# Shaping a minibinder against a DUF4912 domain

The starting design is a 70-residue minibinder that lays two helices against a DUF4912 domain-containing protein from Cyanophyceae. All structures and binding effects described here are computed, and none is measured.

Target sequence: MADVDQELPPLPNGYGQSQIFLLPRDPNWAYAYWDIPNEHKEHLRHQGGKHLLLRVYDVTAIDLDTQPPLSVQEYECDEMAREWHISIPMSDRDYIAELGYLTVDGRWLILVRSNHIHIPPVYPTDWENYQFINIPWDEDLRGKTFFRL

Starting design: SGERERERRRRRRRLIRIIGFAMYRVLHLIPLMINSDDPEEIKYLIEEIKIIIEFIKFLLKRLEYEEKNQ

Structure prediction before any mutation:
């Protein structure tokens, strides 16, 4: 029987409680936010999952379901992490993220895959110098407030 | 119970701040869309706004659940 802790979202969340969003910010950065029930993590850990990893794939002009990504960035995340600021090596490309566990024998056990995004090219415009938000994007913002409005 | 309550308040505040960031991002994108003459740029901006709206809706559902659980 499900209890209250397992039903954080409304009833449909019983199927898709694990979710990760990937958002473009600018040509050099993306942002990921995820929500994974502990039971899903425990299930994969029982299958041999040891290291919680965020993988970011360059999927420009490919179908990740049938083709390998053009590149992979991999970040080891703390078990309690719920977000990540992703440094983007190449702008004007498409990305998908996956959160999952790597086993000791090298299997990739997927918790969840993100939406597809396009990172824009570098924009040489006056609006790049916004005065509304001054957030140092090169900081580790895990567990920190990242708005200064 | 004191520690659990403090942690829940921190989670609520964090969710609200992330929602605020996401809303501010939408407000930033609207002028870009209004001032753009490039159909491809407009297309990307529309898709980004759609993703942000889905994210805000997700966070609002989570916040609603957190309030109901207390």
């Amino acid at each position: 029987m499900a209890d209250v802790d397992q039903e954080l979202p409304p009833l449909p969340n019983g199927y898709g409680q694990s979710q990760i969003f990937l958002l473009p910010r600018d040509p050099n950065w993306a942002y990921a936010y995820w929500d994974i029930p502990n039971e899903h993590k425990e299930h994969l850990r029982h299958q041999g999952g040891k290291h919680l990893l965020l993988r970011v794939y360059d999927v420009t002009a490919i179908d990740l379901d049938t083709q390998p990504p053009l590149s992979v960035q991999e970040y080891e995340c703390d078990e309690m992490a719920r977000e990540w600021h992703i440094s983007i090596p190449m702008s004007d490309r498409d990305y998908i993220a996956e959160l999952g566990y790597l086993t000791v024998d090298g299997r990739w056990l997927i918790l969840v895959r993100s939406n597809h995004i396009h990172i824009p090219p570098v924009y040489p415009t006056d609006w790049e110098n916004y005065q509304f938000i001054n957030i140092p994007w090169d900081e580790d913002l895990r567990g920190k407030t990242f708005f200064r409005l | 119970s004191g520690e659990r309550e403090r942690e829940r308040r921190r989670r609520r505040r964090r969710l609200i701040r992330i929602i605020g960031f996401a809303m501010y991002r939408v407000l930033h994108l609207i002028p870009l869309m209004i001032n753009s003459d490039d159909p491809e740029e407009i297309k990307y901006l529309i898709e980004e706004i759609k993703i942000i709206i889905e994210f805000i809706k997700f966070l609002l559902k989570r916040l609603e659940y957190e309030e109901k659980n207390q």

On the binder's second helix, Phe55, Phe58 and Leu59 cover a strand surface that includes target Phe21, Leu23, Tyr31 and Tyr33, while Arg62 forms a salt bridge with target Asp35. On the first helix, Arg14 pairs with target Glu83, Ile18 meets target Tyr33, and Phe21 rests on target Trp137.

Each step mutates the best binder so far, called the reference.

## The strand surface and its borders

Q: If the reference acquires tyrosine in place of Arg17, tyrosine in place of Leu32 and glutamate in place of Arg62, which way does binding move?

A: Downward, in the prediction, and the variant cannot be placed reliably. Of these residues, only Arg62 has a steady contact. Glutamate there may repel target Asp35, even with target Arg82 nearby.

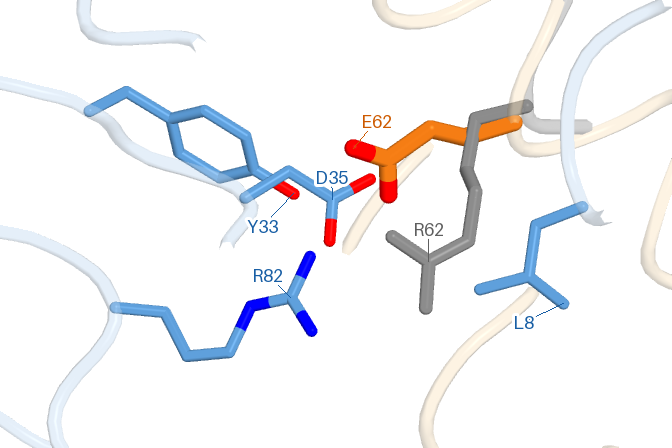
Glutamate in place of Arg62, overlaid on the earlier pose, with the old side chain gray, the new one orange, and target residues including Asp35 and Arg82 blue. Each close-up shows one of several predicted models, with close polar atoms joined by dashes; the description keeps to bonds found in a majority of the models.

Q: Is there any binding benefit from phenylalanine in place of Leu32, arginine in place of Leu59 and proline in place of Lys61?

A: None; the set is a predicted liability, with no dependable pose. Arginine brings charge to where Leu59 meets target Tyr33, and proline tends to break helices, so either could be responsible.

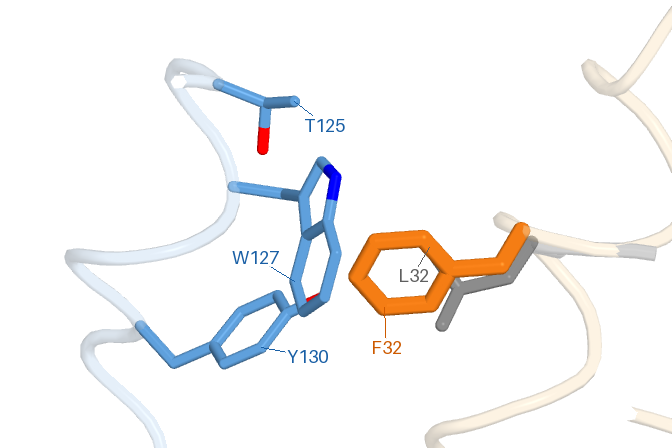
Phenylalanine in place of Leu32, overlaid near target Trp127 and Tyr130.

Q: With asparagine in place of Arg14 and proline in place of Glu48, would binding suffer?

A: Yes, it is expected to, and the placement becomes uncertain. Asparagine cannot keep the salt bridge to target Glu83, and proline may distort the helix where Glu48 meets target Pro24.

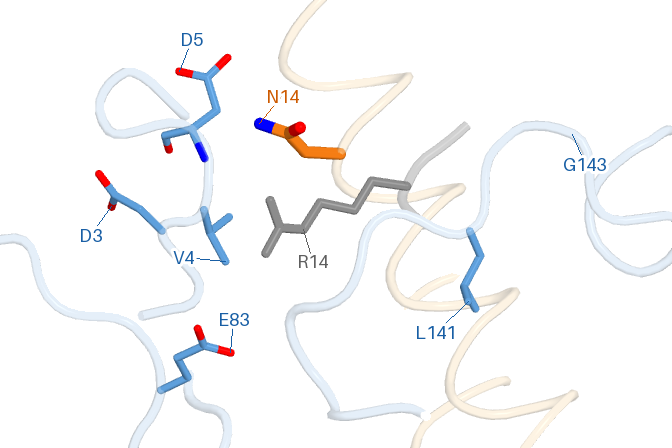
Asparagine in place of Arg14, near target Glu83 and Leu141.

Q: Does a variant with isoleucine in place of His28 and serine in place of Ile51 outperform the reference?

A: No, it is predicted to underperform, and its position is unresolved. His28 has no steady partner, whereas Ile51 touches target Asn115, so a small polar serine may give up useful packing.

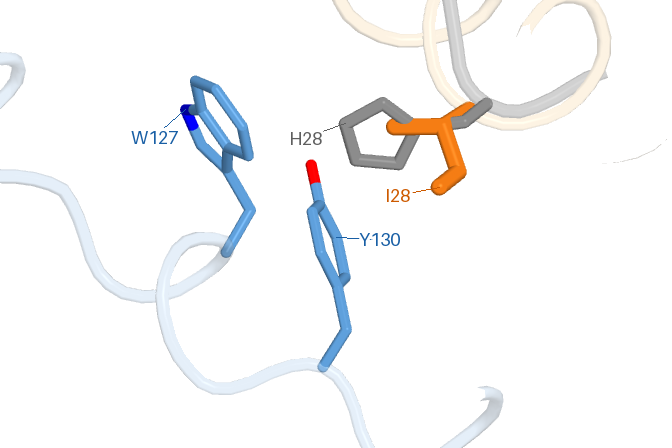
Isoleucine in place of His28, overlaid near target Trp127 and Tyr130.

Q: Given valine in place of Ile18, glutamine in place of Phe21 and tyrosine in place of Leu59, where does binding go?

A: Sharply downward in the prediction, with no trustworthy pose. Ile18 and Leu59 both meet target Tyr33, and Phe21 meets target Trp137. These contacts are altered together, so none can be singled out.

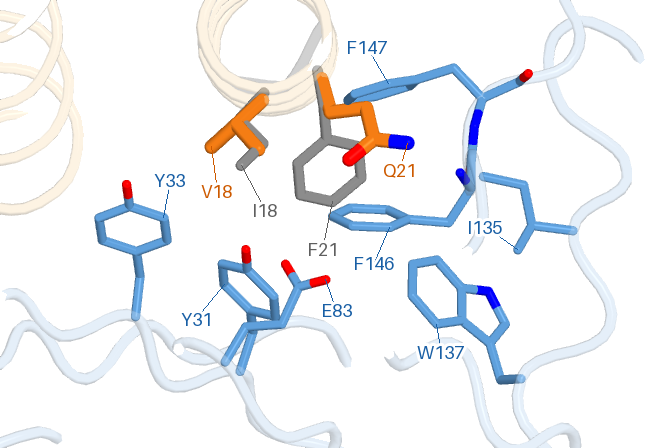
Glutamine in place of Phe21 and valine in place of Ile18, overlaid near target Tyr33 and Trp137.

Q: Is anything gained from tyrosine in place of Phe58 and isoleucine in place of Arg62?

A: No, modelled binding weakens and the fit is uncertain. Tyrosine adds a hydroxyl where Phe58 nestles among target Gln19, Phe21, Tyr33 and Asp35, and isoleucine cannot form the salt bridge to that aspartate. Either may matter.

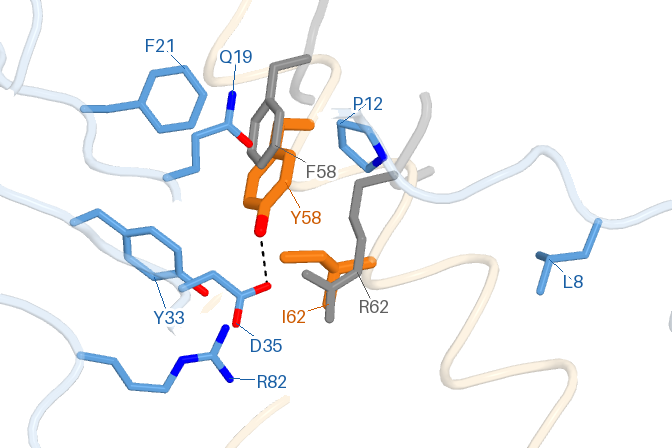
Tyrosine in place of Phe58 and isoleucine in place of Arg62, near target Phe21, Tyr33 and Asp35.

Q: Would histidine in place of Arg17 and aspartate in place of Phe55 harm binding?

A: Yes, the predicted loss is large, and no reliable arrangement emerges. Arg17 has no steady contact, but Phe55 sits among target Phe21, Leu23, Tyr31 and Tyr33, where burying a charge is probably costly.

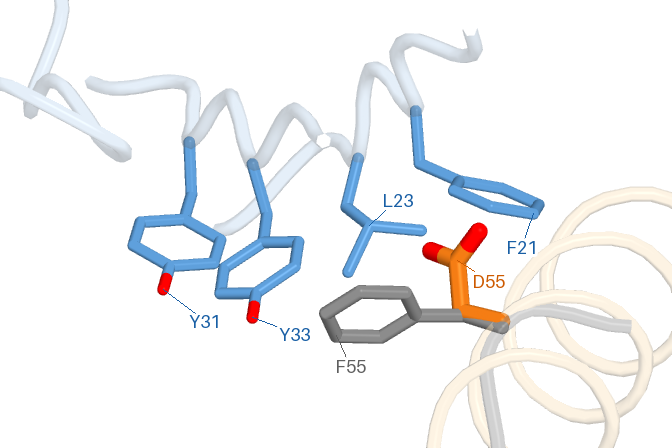
Aspartate in place of Phe55, overlaid among target Phe21, Leu23, Tyr31 and Tyr33.

Q: Does a variant with lysine in place of Ile34 and tyrosine in place of Ile52 outperform the reference?

A: Yes, by a wide predicted margin, and both mutations are carried forward. Ile52 only grazes target Leu23. In a shifted pose, Tyr52 lies against target Leu23 and Pro24 and hydrogen-bonds to the latter's backbone. Lys34, like Ile34, has no steady contact, so tyrosine is the likelier cause, though it is not tested alone.

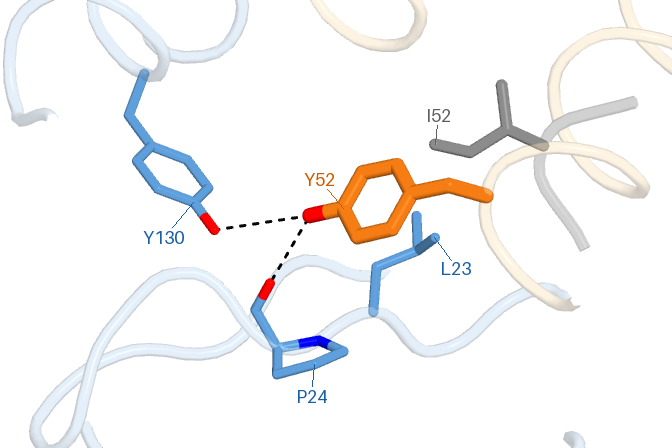
Tyrosine in place of Ile52, near target Leu23, Pro24 and Tyr130.

## The flanking loops and the aromatic centre

Q: If the reference takes tyrosine in place of Arg10, leucine in place of Arg11 and phenylalanine in place of Tyr24, which way does binding move?

A: Upward, in the prediction, making this the reference. None of the old residues has a steady partner. Now Tyr10 meets target Leu11 and Leu141, binder Leu11 meets target Pro12, and Phe24 meets target Phe132, plausibly burying more nonpolar surface. As the pose shifts, Glu7 reaches target Pro10 and Arg62 hydrogen-bonds to the backbone of target Asn13.

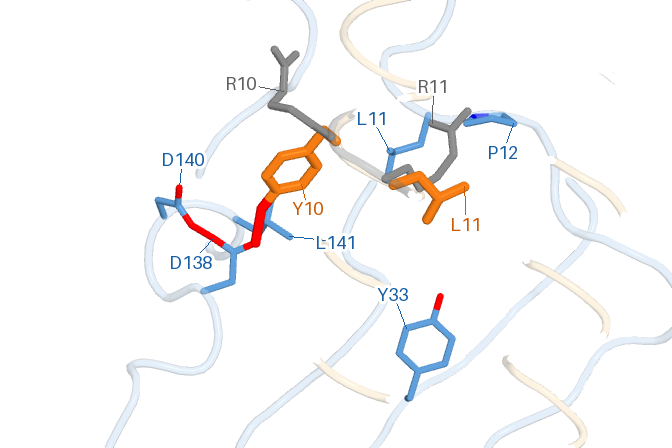
Tyrosine in place of Arg10 and leucine in place of Arg11, near target Leu11, Pro12 and Leu141, with the old binder overlaid.

Q: Is there any benefit from proline in place of Arg25, lysine in place of His28 and lysine in place of Arg62?

A: None; the set is a severe predicted liability. Pro25 loses the hydrogen bond to the backbone of the target's own Arg25 and may bend the helix. Position 28 trades target Tyr130 for Phe132. Lys62 keeps the salt bridge but loses target Asn13 and Tyr15, and the shifted binder gives up neighbouring loop contacts too.

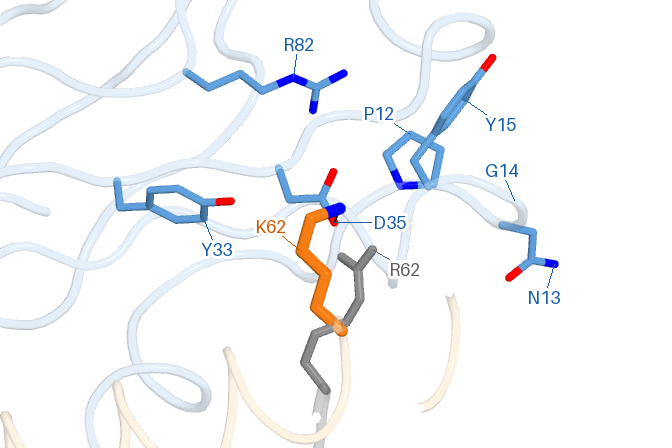
Lysine in place of Arg62, near target Asn13, Tyr15 and Asp35.

Q: With leucine in place of Arg6 and threonine in place of Leu59, would binding suffer?

A: Yes, heavily, according to the prediction. Position 6 has no steady contact either way. Thr59 only brushes target Tyr33, suggesting that leucine's longer nonpolar side chain matters there. Elsewhere, contacts with target Pro10 and Tyr130 are lost, and Ile51 moves from target Leu23 to Ile117.

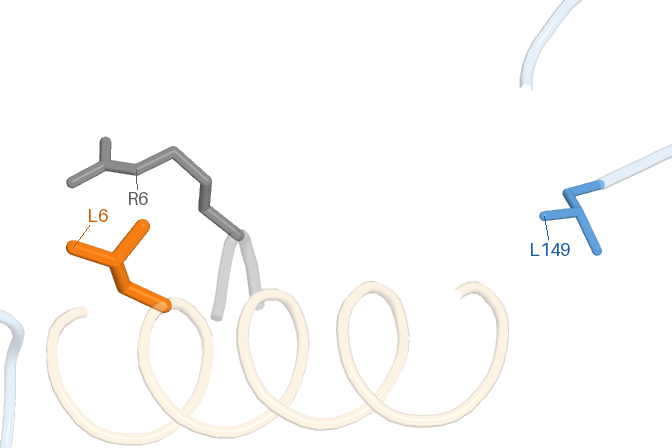
Leucine in place of Arg6, with target Leu149.

Q: Does a variant with glycine in place of Leu32 and tyrosine in place of Phe55 beat the reference?

A: No, it is predicted to fall far short and cannot be placed with confidence. Leu32 by now touches target Asp126, Trp127 and Tyr130, and glycine has no side chain to offer them. Tyrosine's hydroxyl may also sit poorly in the largely nonpolar site around position 55.

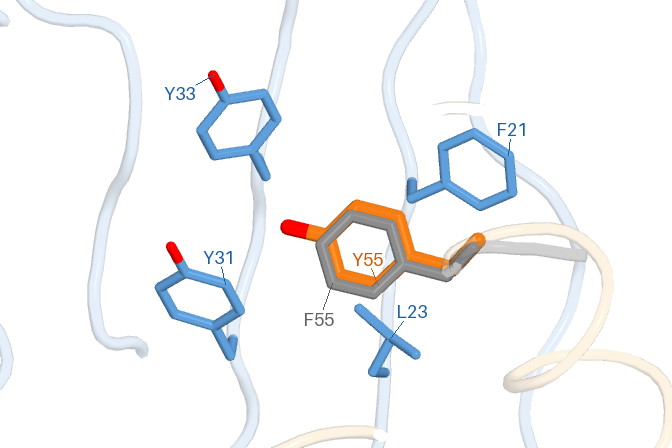
Tyrosine in place of Phe55, overlaid among target Phe21, Leu23, Tyr31 and Tyr33.

Q: Given arginine in place of both Tyr10 and Leu11, where does binding go?

A: Downward, as modelled. The pose shifts, and these positions lose hold of target Leu11, Pro12 and Leu141. Because Phe24 stays, this reversal shows that the pair contributes to the predicted binding, without separating their shares.

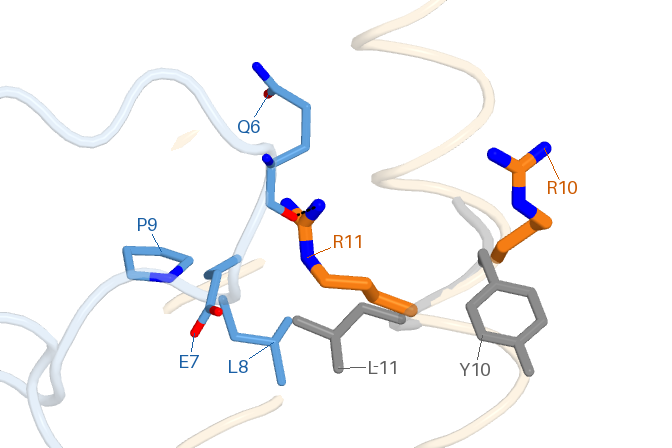
Arginine in place of Tyr10 and Leu11, near target Leu8 and Pro9, with the old binder overlaid.

## Around target Trp127 and Trp137

Q: Is anything gained from glutamate in place of Phe21 and isoleucine in place of both Glu41 and Lys43?

A: Yes, there is a predicted benefit, and all three join the reference. Glu21 keeps the contact with target Trp137 but loses target Phe132. Position 41 gives up a faint touch on target Tyr123, and neither isoleucine has a steady partner. Tyr44 gains target Pro120, but the contacts do not clearly explain the improvement.

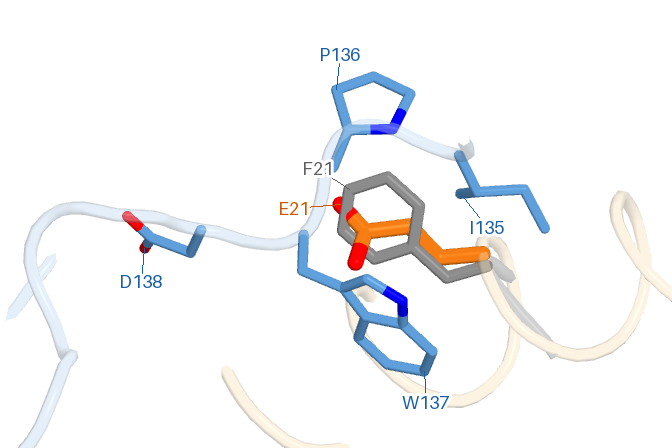
Glutamate in place of Phe21, near target Trp137 and Asp138, with the old binder overlaid.

Q: Would alanine in place of Leu27, lysine in place of His28 and isoleucine in place of Leu32 harm binding?

A: No, it is expected to hold about steady, and the reference stays. In a shifted pose, position 28 exchanges target Ile133 for Tyr130 and Gln131, Ile32 retains target Tyr130, and position 27 remains unengaged. This edge seems to tolerate some variation.

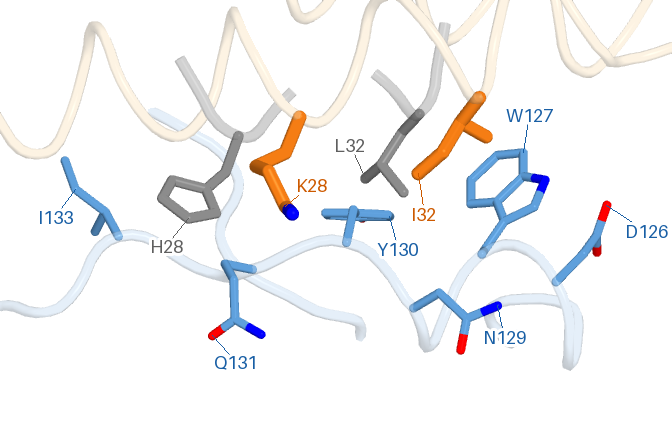
Lysine in place of His28 and isoleucine in place of Leu32, near target Tyr130, Gln131 and Ile133.

Q: Does a variant with phenylalanine in place of Leu29 and arginine in place of Tyr44 outperform the reference?

A: No, it is predicted to underperform. Position 29 has no steady contact in either form. Tyr44 spans target His118, Pro120 and Trp127, while arginine keeps only the histidine, so the ring probably fits better. Ile41 gains target Tyr123, but Ile51 and Phe58 lose some strand contact.

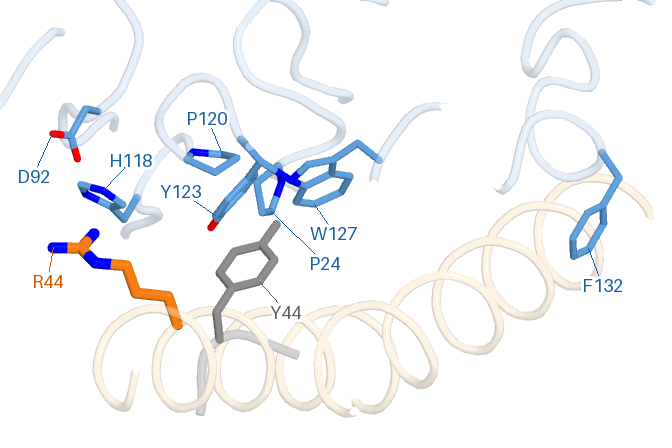
Arginine in place of Tyr44, near target His118, Pro120 and Trp127.

## Around target Phe21 and Tyr33

Q: If the reference acquires isoleucine in place of Leu15, phenylalanine in place of Arg17 and isoleucine in place of Phe55, which way does binding move?

A: Steeply downward in the prediction, leaving the pose in doubt. Leu15 only skims target Tyr33 and Arg17 has no steady partner, so suspicion falls on position 55. Isoleucine is nonpolar but may not fill that site as a flat ring does.

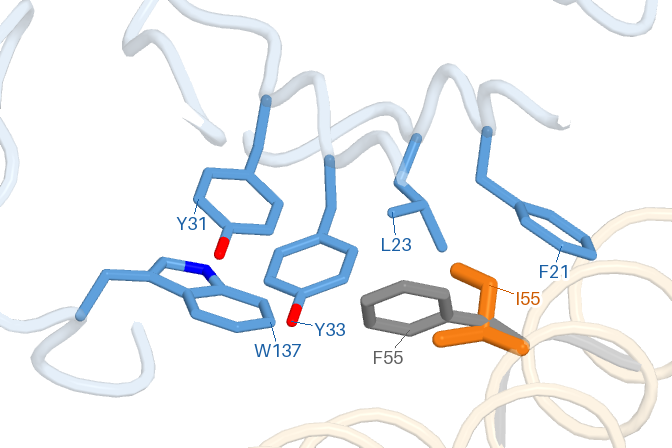
Isoleucine in place of Phe55, overlaid among target Phe21, Leu23, Tyr31 and Tyr33.

Q: Is there any benefit from histidine in place of Arg14 and isoleucine in place of Phe58?

A: None; the computed loss is large, and the pose shifts. Arg14's salt bridges with target Glu83 and Asp138 give way to glancing contacts. Ile58 keeps target Phe21 but loses target Gln19, Tyr33 and Asp35. Both losses plausibly contribute.

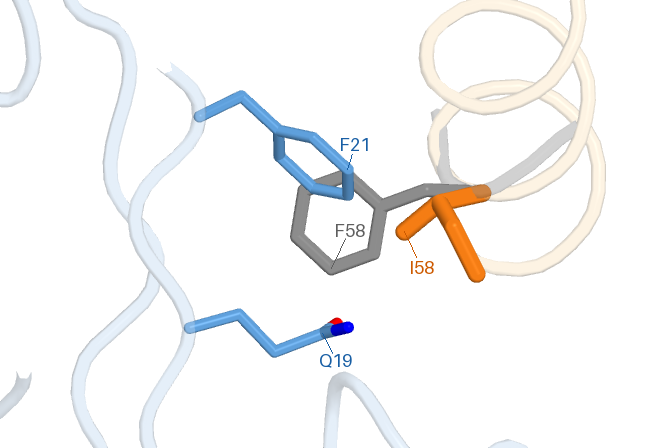
Isoleucine in place of Phe58, near target Gln19 and Phe21, with the old binder overlaid.

## The whole interface

The best design carries Tyr10, Leu11, Glu21, Phe24, Lys34, Ile41, Ile43 and Tyr52. It has a confidently modelled interface and is predicted to bind far better than the start.

Final design: SGERERERRYLRRRLIRIIGEAMFRVLHLIPLMKNSDDPEIIIYLIEEIKIYIEFIKFLLKRLEYEEKNQ

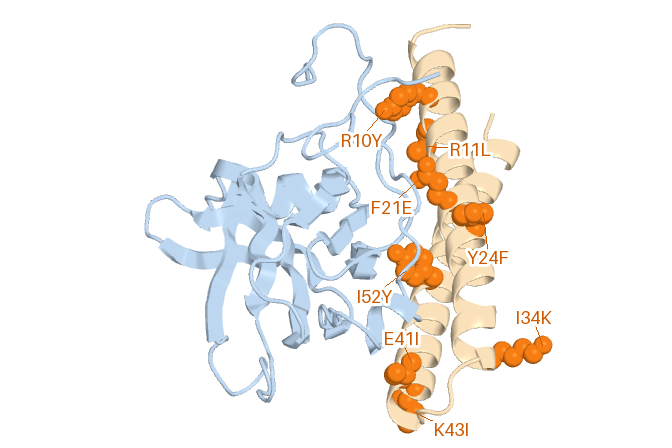
The final complex, with the target pale blue, the binder pale orange, and side chains that differ from the start as orange spheres.

The predictions favor a nonpolar centre of Phe55, Phe58 and Leu59 on the target's strands, with Tyr52 adding both a ring and a backbone hydrogen bond. Around it, they favor Tyr10 and Leu11 against the loops, Tyr44 beside target Pro120, and arginines at positions 14 and 62 facing acidic residues. Binder position 21 need not be aromatic, and positions 28 and 32 allow some variation.

They disfavor proline within the helices, loss of those salt bridges, and replacement of the central residues, even with similar side chains. Because the mutations come in groups, each single-position preference remains an inference.